# Mutating an antibody against a carboxypeptidase family protein

The target is a carboxypeptidase family protein from Alphaproteobacteria.

Target sequence: MIRPALVLLLLGLSAGITQAQSPSATISGELSYPSDHIPQDLRICAISLLTREGICTSRKTRRGRVTRYELKVPPGSYHVHATTAEWDGPPAYYSEFVTCGLDIKCPSHKPIAVTVKAGERRDGVHPGDWYAN

Starting antibody Fv, with heavy (HC) and light (LC) chains each numbered sequentially: VH: QVQLVQSGAEVKKPGASVKVSCKASGYTFLLAPITWVRQAPGQGLEWMGWILPLNGVTNYAQRLQGRVTMTTDTSTSTAYMELRSLRSDDTAVYYCARENPVLFGGGYEPDAPWGQGTLVTVSS VL: DIQMTQSPSSLSASVGDRVTITCRASQSIDGYVNWYQQKPGKAPKLLISAGGYLQSGVPSRFSGSGSGTDFTLTISSLQPDDFATYYCQQTFKLPRTFGQGTKLEIK

Backbone model:
């Protein structure tokens, strides 16, 4: 009857669901640092708000004075930050301080959740809040 | 019009401390680190460390760790470098300099000024 | 710490000469080198920042090049105002060490 074929379809659907959850969204942005260079060991991580797992890269593309990163991540919600060994302060998040233009009149350093769907390319995620306490 | 103006020369004995000031004007003091560099007479430049004024994050040269403290007073836009347990080989001109931060969009602050230098002489 | 070795330690040249000062790092520094000019009794002046970027107000006769461990400051046509000591500095990692300096004398 249909039940054995349905079990095989469910196993196939489970494998297909697993394939559909492979990294299919992209988060990207520009890098910054309070000094005259981007540290070579700078590491950019997207931290899942659901699982708390990080997907990270140290790969950078520099064109002139602009340095960029790109992360491929499963669909989900993330906080994005940058770290480097020479920095003894908190990680630099993509935060409200960044979106306000690093203006001390906007005192919030709250990290911004970045939610991405399958196939989405989300640019403008700048992990540049080197100014939190 | 960006300027860094340092405190005057000092003469100290071994074992004393010195605190050099660096007053900034003409730019947004809080967002660019202040670096300290020294130069012994007739010698090259030695990087000492830096401080980011807005949150007080520092990094010191390992050779000076434990003897140096860098601070800022944001209300007066002034950076300070204190060197303790002075020795005769700490005799140098001490400079402050502003970092030129990498900003989004490839922007740069114009100019990367240095202070005029502060001679610190350590002698018996 | 990353050692920066400059050569030569001093040199004499005539106005109009092409001058080359080299700096060797003790490890690869991925192009993170600053070049400074210092005149007697004055603070150092940043000429070229990491990536070979000429600073505002610096004459175009100055240029920086190199990769890996070997870096060069070039003055394409030496002018009398170029008498100074020149320093490289690596900005790859802390401490941001300087070379020992190159004294350039104009004949």
């Amino acid at each position: 009857m249909i039940r054995p074929a349905l079990v095989l379809l469910l196993l196939g659907l489970s494998a297909g669901i697993t394939q559909a959850q492979s990294p299919s969204a992209t988060i990207s942005g520009e890098l910054s640092y309070p000094s005259d260079h981007i540290p070579q060991d700078l590491r950019i991580c997207a931290i899942s708000l659901l699982t708390r797992e990080g997907i990270c890269t140290s790969r950078k593309t520099r064109r002139g004075r602009v340095t960029r990163y790109e992360l491929k991540v499963p669909p989900g919600s993330y906080h994005v930050h940058a770290t480097t060994a020479e920095w003894d302060g908190p990680p630099a998040y993509y935060s409200e301080f960044v979106t306000c233009g690093l203006d001390i009149k906007c005192p919030s350093h709250k990290p911004i959740a970045v939610t991405v769907k399958a196939g989405e390319r989300r640019d403008g995620v700048h992990p540049g809040d080197w100014y939190a306490n | 019009q960006v300027q860094l103006v340092q405190s005057g020369a000092e003469v100290k004995k071994p074992g004393a401390s010195v605190k050099v000031s660096c007053k900034a004007s003409g730019y947004t003091f809080l967002l660019a680190p202040i670096t300290w560099v020294r130069q012994a007479p007739g010698q090259g430049l030695e990087w000492m460390g830096w401080i980011l004024p807005l949150n007080g994050v520092t990094n010191y040269a390992q050779r000076l760790q434990g003897r140096v403290t860098m601070t800022t007073d944001t209300s007066t836009s002034t950076a300070y470098m204190e060197l303790r347990s002075l020795r005769s080989d700490d005799t140098a001109v001490y400079y402050c300099a502003r970092e030129n931060p990498v900003l989004f969009g490839g922007g740069y602050e114009p100019d990367a000024p240095w202070g005029q230098g502060t001679l610190v002489t350590v002698s018996s | 710490d990353i050692q920066m070795t400059q050569s030569p330690s001093s040199l004499s040249a005539s106005v109009g000469d092409r001058v080359t000062i080299t700096c060797r790092a003790s490890q690869s520094i991925d192009g993170y080198v600053n070049w400074y000019q210092q005149k007697p009794g004055k603070a150092p002046k940043l000429l070229i920042s990491a990536g070979g970027y000429l600073q505002s107000g610096v004459p175009s006769r100055f240029s920086g090049s190199g990769s890996g461990t070997d870096f060069t400051l070039t003055i394409s046509s030496l002018q009398p105002d170029d008498f100074a000591t020149y320093y490289c500095q690596q900005t790859f990692k802390l401490p941001r060490t300087f070379g020992q300096g190159t004294k350039l004398e104009i004949k």

All structures and changes in binding here come from computation, not experiment.

## 1. HC W50M + LC L94E

HC Trp50 packs against target Trp87, and LC Leu94 against target Glu86. (From here on, residues without HC or LC are the target's.) Predicted affinity decreases.

The methionine loses Trp87, while the glutamate gains a backbone hydrogen bond but puts negative charge beside Glu86. Either lost aromatic packing or repulsion could be responsible.

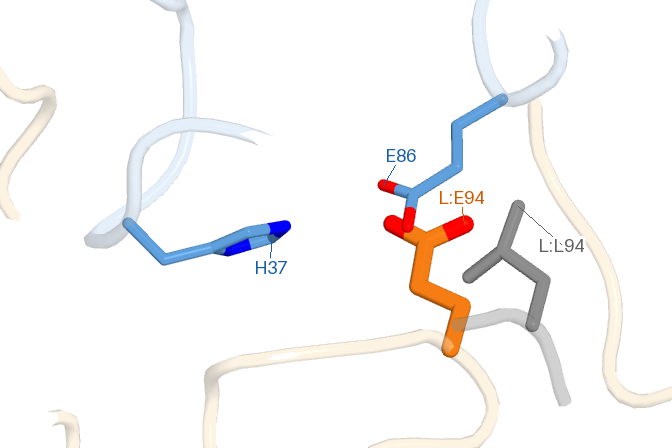
LC L94E near target His37 and Glu86, with the old side chain gray, the new one orange and target residues blue. These views use one predicted model apiece and draw its polar contacts as dashes; the description keeps to bonds found in a majority of the models.

## 2. HC P33T + HC V102I + HC G106K + LC Y32D

HC Pro33 rests on Pro34, HC Val102 packs against Asp36, His37 and Ile38, and HC Gly106 grazes Arg65. LC Tyr32 contacts His37 and Ile38. Predicted affinity increases, making this mutant the running best.

Unlike proline, HC Thr33 can donate hydrogen bonds, and it bonds to Pro34's backbone. HC Ile102 keeps the backbone bonds to Tyr33 and Ser35 and also reaches Ser32. The lysine and aspartate make no stable contact. A closer grip on this target loop may explain the gain, though no mutation is isolated.

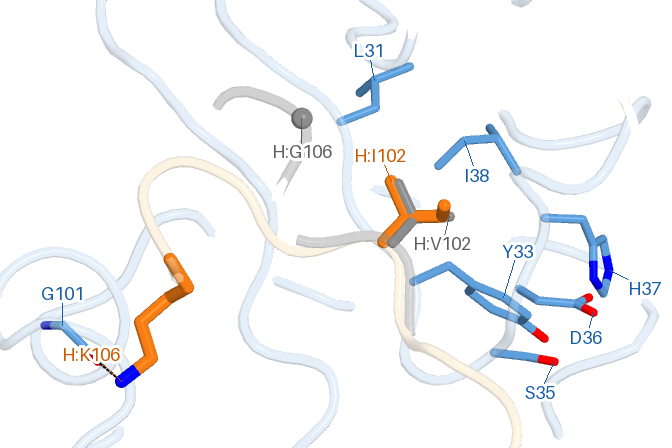
HC V102I + HC G106K, with target Tyr33, Ser35, Asp36, His37 and Ile38.

## 3. HC L103H + LC D30T

HC Leu103 only brushes Ser32, Leu102 and Tyr131, while LC Asp30 lies against Gln40. Predicted affinity holds steady.

The histidine is equally peripheral and the threonine loses Gln40, suggesting that neither position contributes much. LC Asp32 forms a salt bridge with Arg62, which recurs in unrelated mutants.

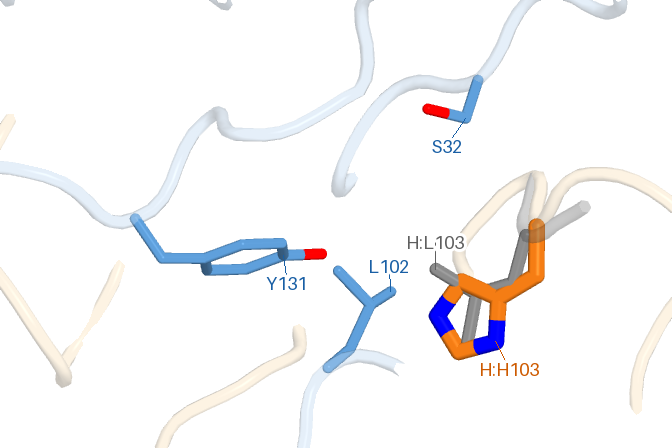
HC L103H beside target Ser32, Leu102 and Tyr131.

## 4. LC A50L + LC Y53N

LC Ala50 has no stable contact, whereas LC Tyr53 packs on Arg65 and hydrogen-bonds to Gly64's backbone. There is little change in predicted affinity.

Both replacements merely graze the target, so the tyrosine's contacts appear dispensable.

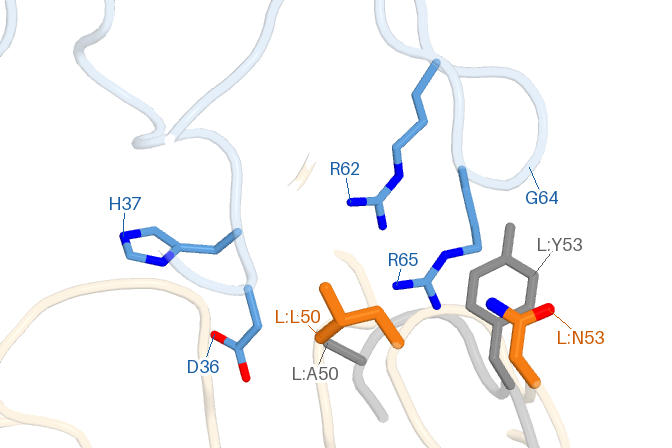
LC A50L + LC Y53N near target Asp36, Gly64 and Arg65.

## 5. HC L30E + HC L31F + HC V57A + HC L103I

HC Leu30 touches Ile104, HC Leu31 packs and hydrogen-bonds with Tyr131, and HC Val57 covers Trp87 and Gly89. HC Leu103 is peripheral. Predicted affinity decreases sharply.

The phenylalanine touches more residues but loses the backbone bond to Tyr131, the alanine gives up Gly89, and the isoleucine loses contact. The glutamate sets a charge against nonpolar Ile104. HC Asn55 also stops packing on Tyr131, so disruption around that ring is a plausible cause.

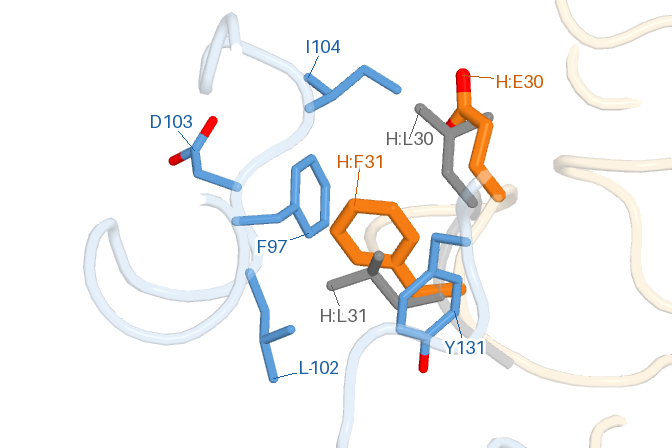
HC L30E + HC L31F with target Phe97, Leu102, Ile104 and Tyr131.

## 6. HC L31V + HC P110G

HC Leu31 again starts against Tyr131, and HC Pro110 has no lasting target contact. Predicted affinity stays about the same.

The glycine makes no contact either. Valine preserves both the packing and the backbone bond to Tyr131, so a smaller aliphatic residue seems sufficient.

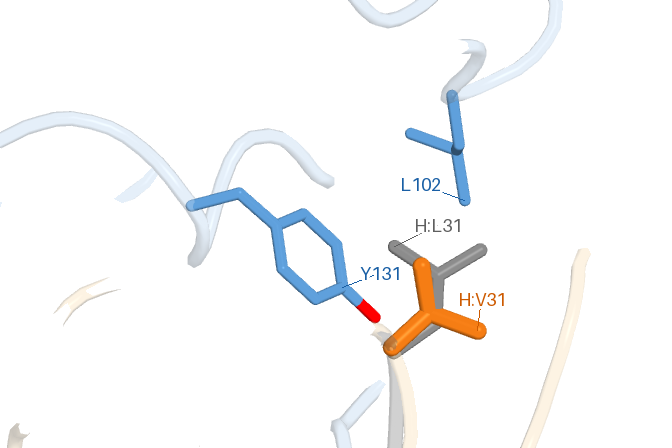
HC L31V beside target Leu102 and Tyr131.

## 7. HC E99S + LC G31V

HC Glu99 hydrogen-bonds to Ser35 and sits close to Asp36, while LC Gly31 makes no stable contact. This pair increases predicted affinity and joins the running best.

Serine keeps the Ser35 bond without a negative charge beside Asp36, and relief of that repulsion is the likeliest explanation. The valine only skims Arg62, although its effect is not separated. Nearby, HC Thr33 gains a bond to Ser35, and LC Thr91 packs on Asp36.

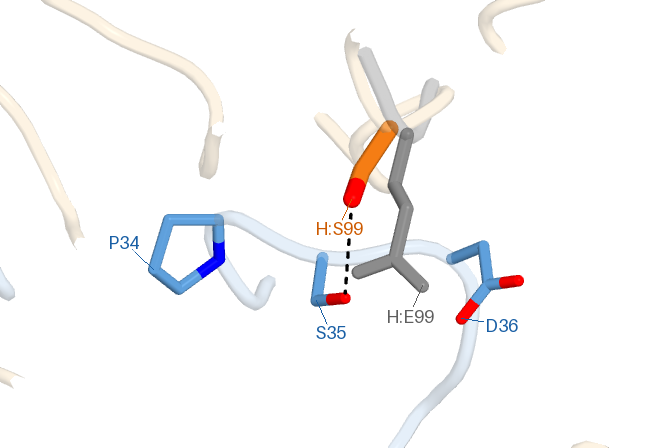
HC E99S with target Pro34, Ser35 and Asp36.

## 8. LC A50E + LC R96Q

LC Ala50 now grazes Arg62. LC Arg96 forms a salt bridge with Asp36 and contacts His37. Predicted affinity is essentially unchanged.

Glutamine still hydrogen-bonds to Asp36, but the salt bridge is gone and the glutamate brings like charge nearby. The contacts do not explain why this costs so little.

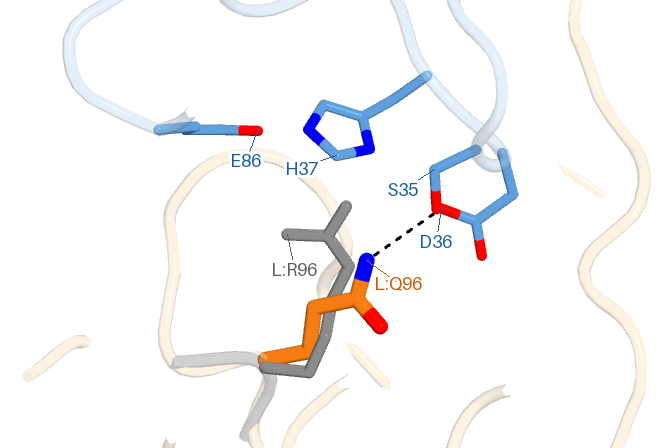
LC R96Q among target Ser35, Asp36, His37 and Glu86.

## 9. HC L52I + HC V57F + HC N100R + LC L94I

HC Leu52 packs against Pro34, Trp87 and Tyr131, and HC Val57 against Trp87 and Gly89. HC Asn100 brushes Ser35 and Asp36, and LC Leu94 touches Glu86. A large decrease in predicted affinity follows.

Both isoleucines keep their partners, the phenylalanine adds Pro90, and the arginine bonds backbone to backbone with Asp36. HC Thr33 loses its Ser35 bond, but the contacts hardly account for such a drop. Altered shapes around Trp87 may fit poorly.

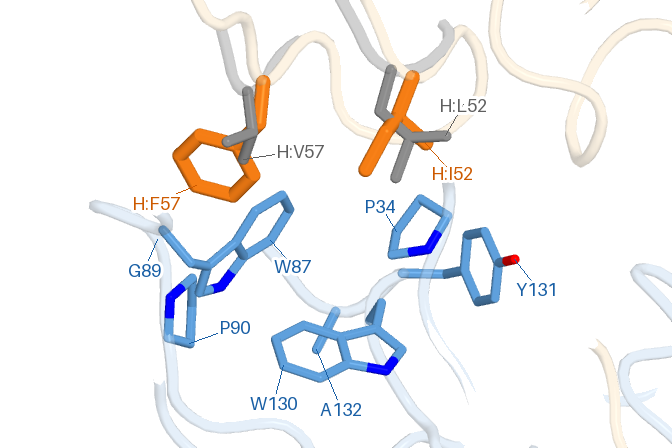
HC L52I + HC V57F near target Pro34, Trp87, Gly89, Pro90 and Tyr131.

## 10. HC L31W + HC T33S + HC V57M + HC F104N

HC Leu31 holds Tyr131, HC Thr33 grips Pro34 and Ser35, and HC Val57 covers Trp87 and Gly89. HC Phe104 lies across Glu30, Ser32, Val98, Leu102 and His126. Here predicted affinity decreases steeply.

Tryptophan loses the Tyr131 backbone bond, serine barely reaches its loop, and methionine loses Gly89. Asparagine trades Val98 and Leu102 for a bond to His126's backbone. With so many contacts weakened, the damage may be shared.

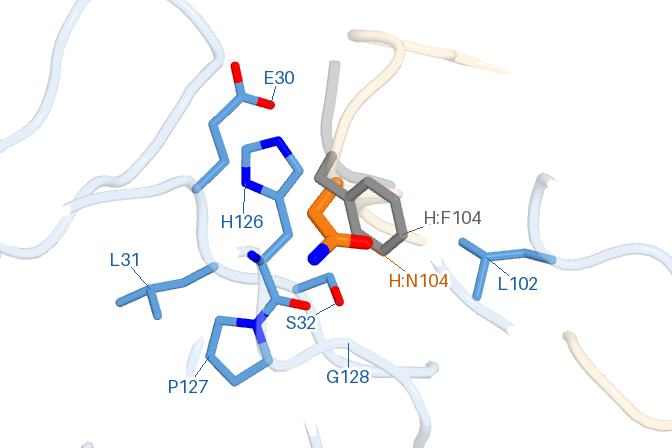
HC F104N with target Glu30, Ser32, Leu102 and His126.

## 11. HC N55Y + HC V57S

HC Asn55 hydrogen-bonds to the backbones of Trp130 and Ala132 and packs on Tyr131, while HC Val57 meets Trp87 and Gly89. Predicted affinity decreases markedly.

The tyrosine shifts to Ala132 and Asn133, abandoning both original bonds, and serine retains only Trp87. HC Leu52 also loses Tyr131. A compact amide probably suits this stretch of backbone better than a ring, though the loss of valine could matter too.

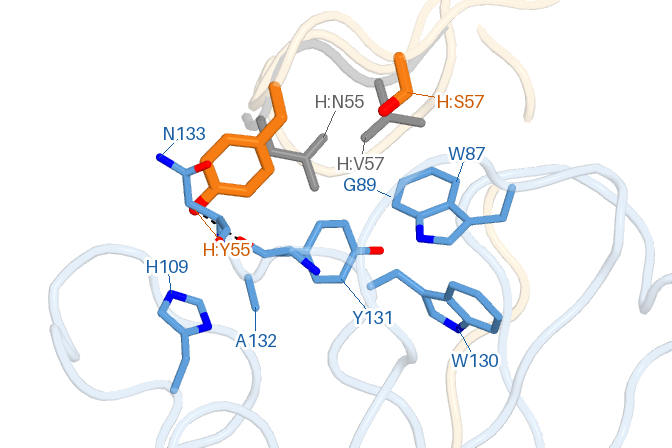
HC N55Y + HC V57S near target Trp87, Gly89 and Trp130 to Asn133.

## 12. HC L103I + LC D32T

HC Leu103 skims Ser32, Leu102 and Tyr131, and LC Asp32 pairs with Arg62. Predicted affinity barely moves.

Isoleucine packs on Leu102, while threonine loses the salt bridge. Either the effects cancel or both are small.

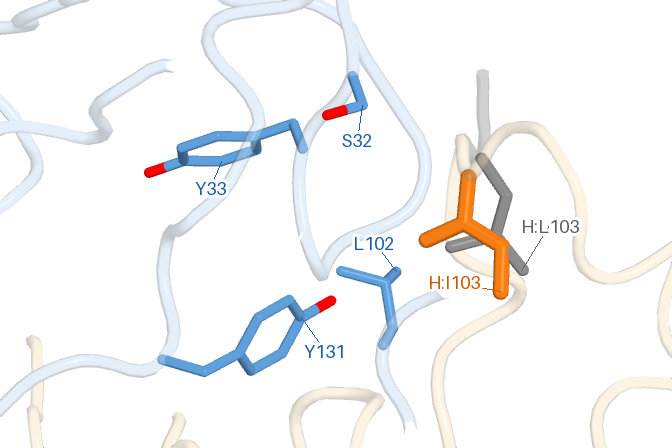
HC L103I beside target Ser32, Leu102 and Tyr131.

## 13. HC F104Y + HC G105Y

HC Phe104 spans the patch from Glu30 to Val98, Leu102 and His126, and the backbone of HC Gly105 bonds to Glu30. No clear change in predicted affinity results.

HC Tyr104 keeps only Glu30 and Ser32. HC Tyr105 loses the Glu30 bond but takes over Leu102, perhaps compensating.

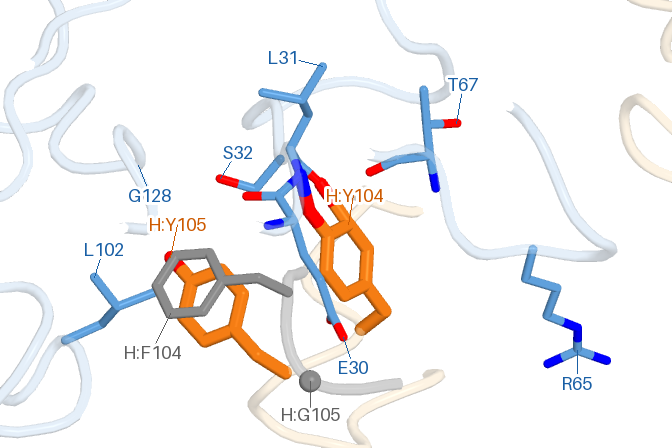
HC F104Y + HC G105Y with target Glu30, Ser32 and Leu102.

## 14. HC F104P + LC F92Y

HC Phe104 starts on the same patch, and LC Phe92 rests on Gln40. Predicted affinity remains level.

Proline packs on Ser32, Val98, Leu102 and Gly128, and the tyrosine keeps Gln40. Nonpolar contact at HC 104 apparently does not require an aromatic ring.

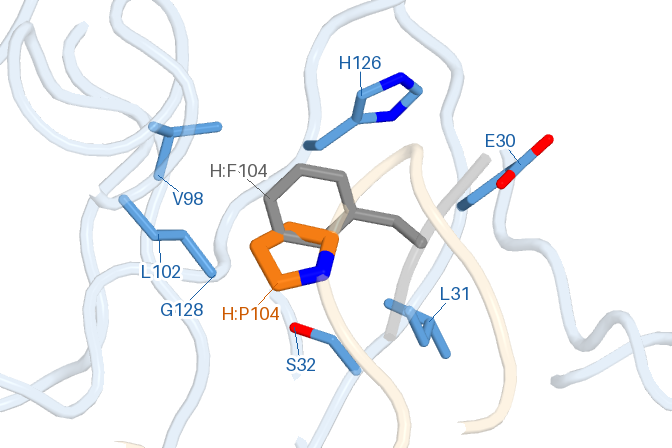
HC F104P with target Ser32, Val98, Leu102 and Gly128.

## What the predictions favor

Mutant 7 is the best overall, with far higher predicted affinity than the start and a confidently modelled interface. It carries HC P33T + HC E99S + HC V102I + HC G106K + LC G31V + LC Y32D.

Final sequence: VH: QVQLVQSGAEVKKPGASVKVSCKASGYTFLLATITWVRQAPGQGLEWMGWILPLNGVTNYAQRLQGRVTMTTDTSTSTAYMELRSLRSDDTAVYYCARSNPILFGKGYEPDAPWGQGTLVTVSS VL: DIQMTQSPSSLSASVGDRVTITCRASQSIDVDVNWYQQKPGKAPKLLISAGGYLQSGVPSRFSGSGSGTDFTLTISSLQPDDFATYYCQQTFKLPRTFGQGTKLEIK

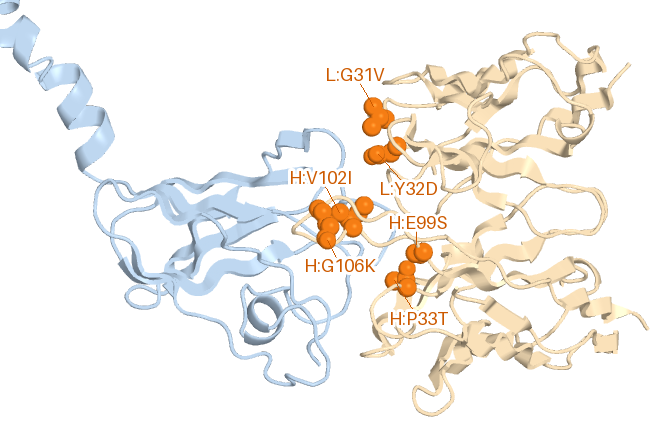
The final complex, with the target pale blue, the antibody pale orange and mutated side chains as orange spheres.

Along the target loop from Ser32 to Ile38, the predictions favor hydrogen bonding and close packing: threonine at HC 33, a small uncharged polar residue at HC 99, and isoleucine at HC 102.

Around Trp87 and Tyr131, they favor keeping HC Trp50, Leu52, Asn55 and Val57, with leucine or valine at HC 31. Every large decrease involves replacing HC Val57, though never alone. HC 103, HC 104 and the tested LC positions at the rim are more forgiving.

The changes to avoid, each judged in combination with others, are bulky aromatics at HC 31 or HC 55 and acids at HC 99 or LC 94, which face Asp36 and Glu86.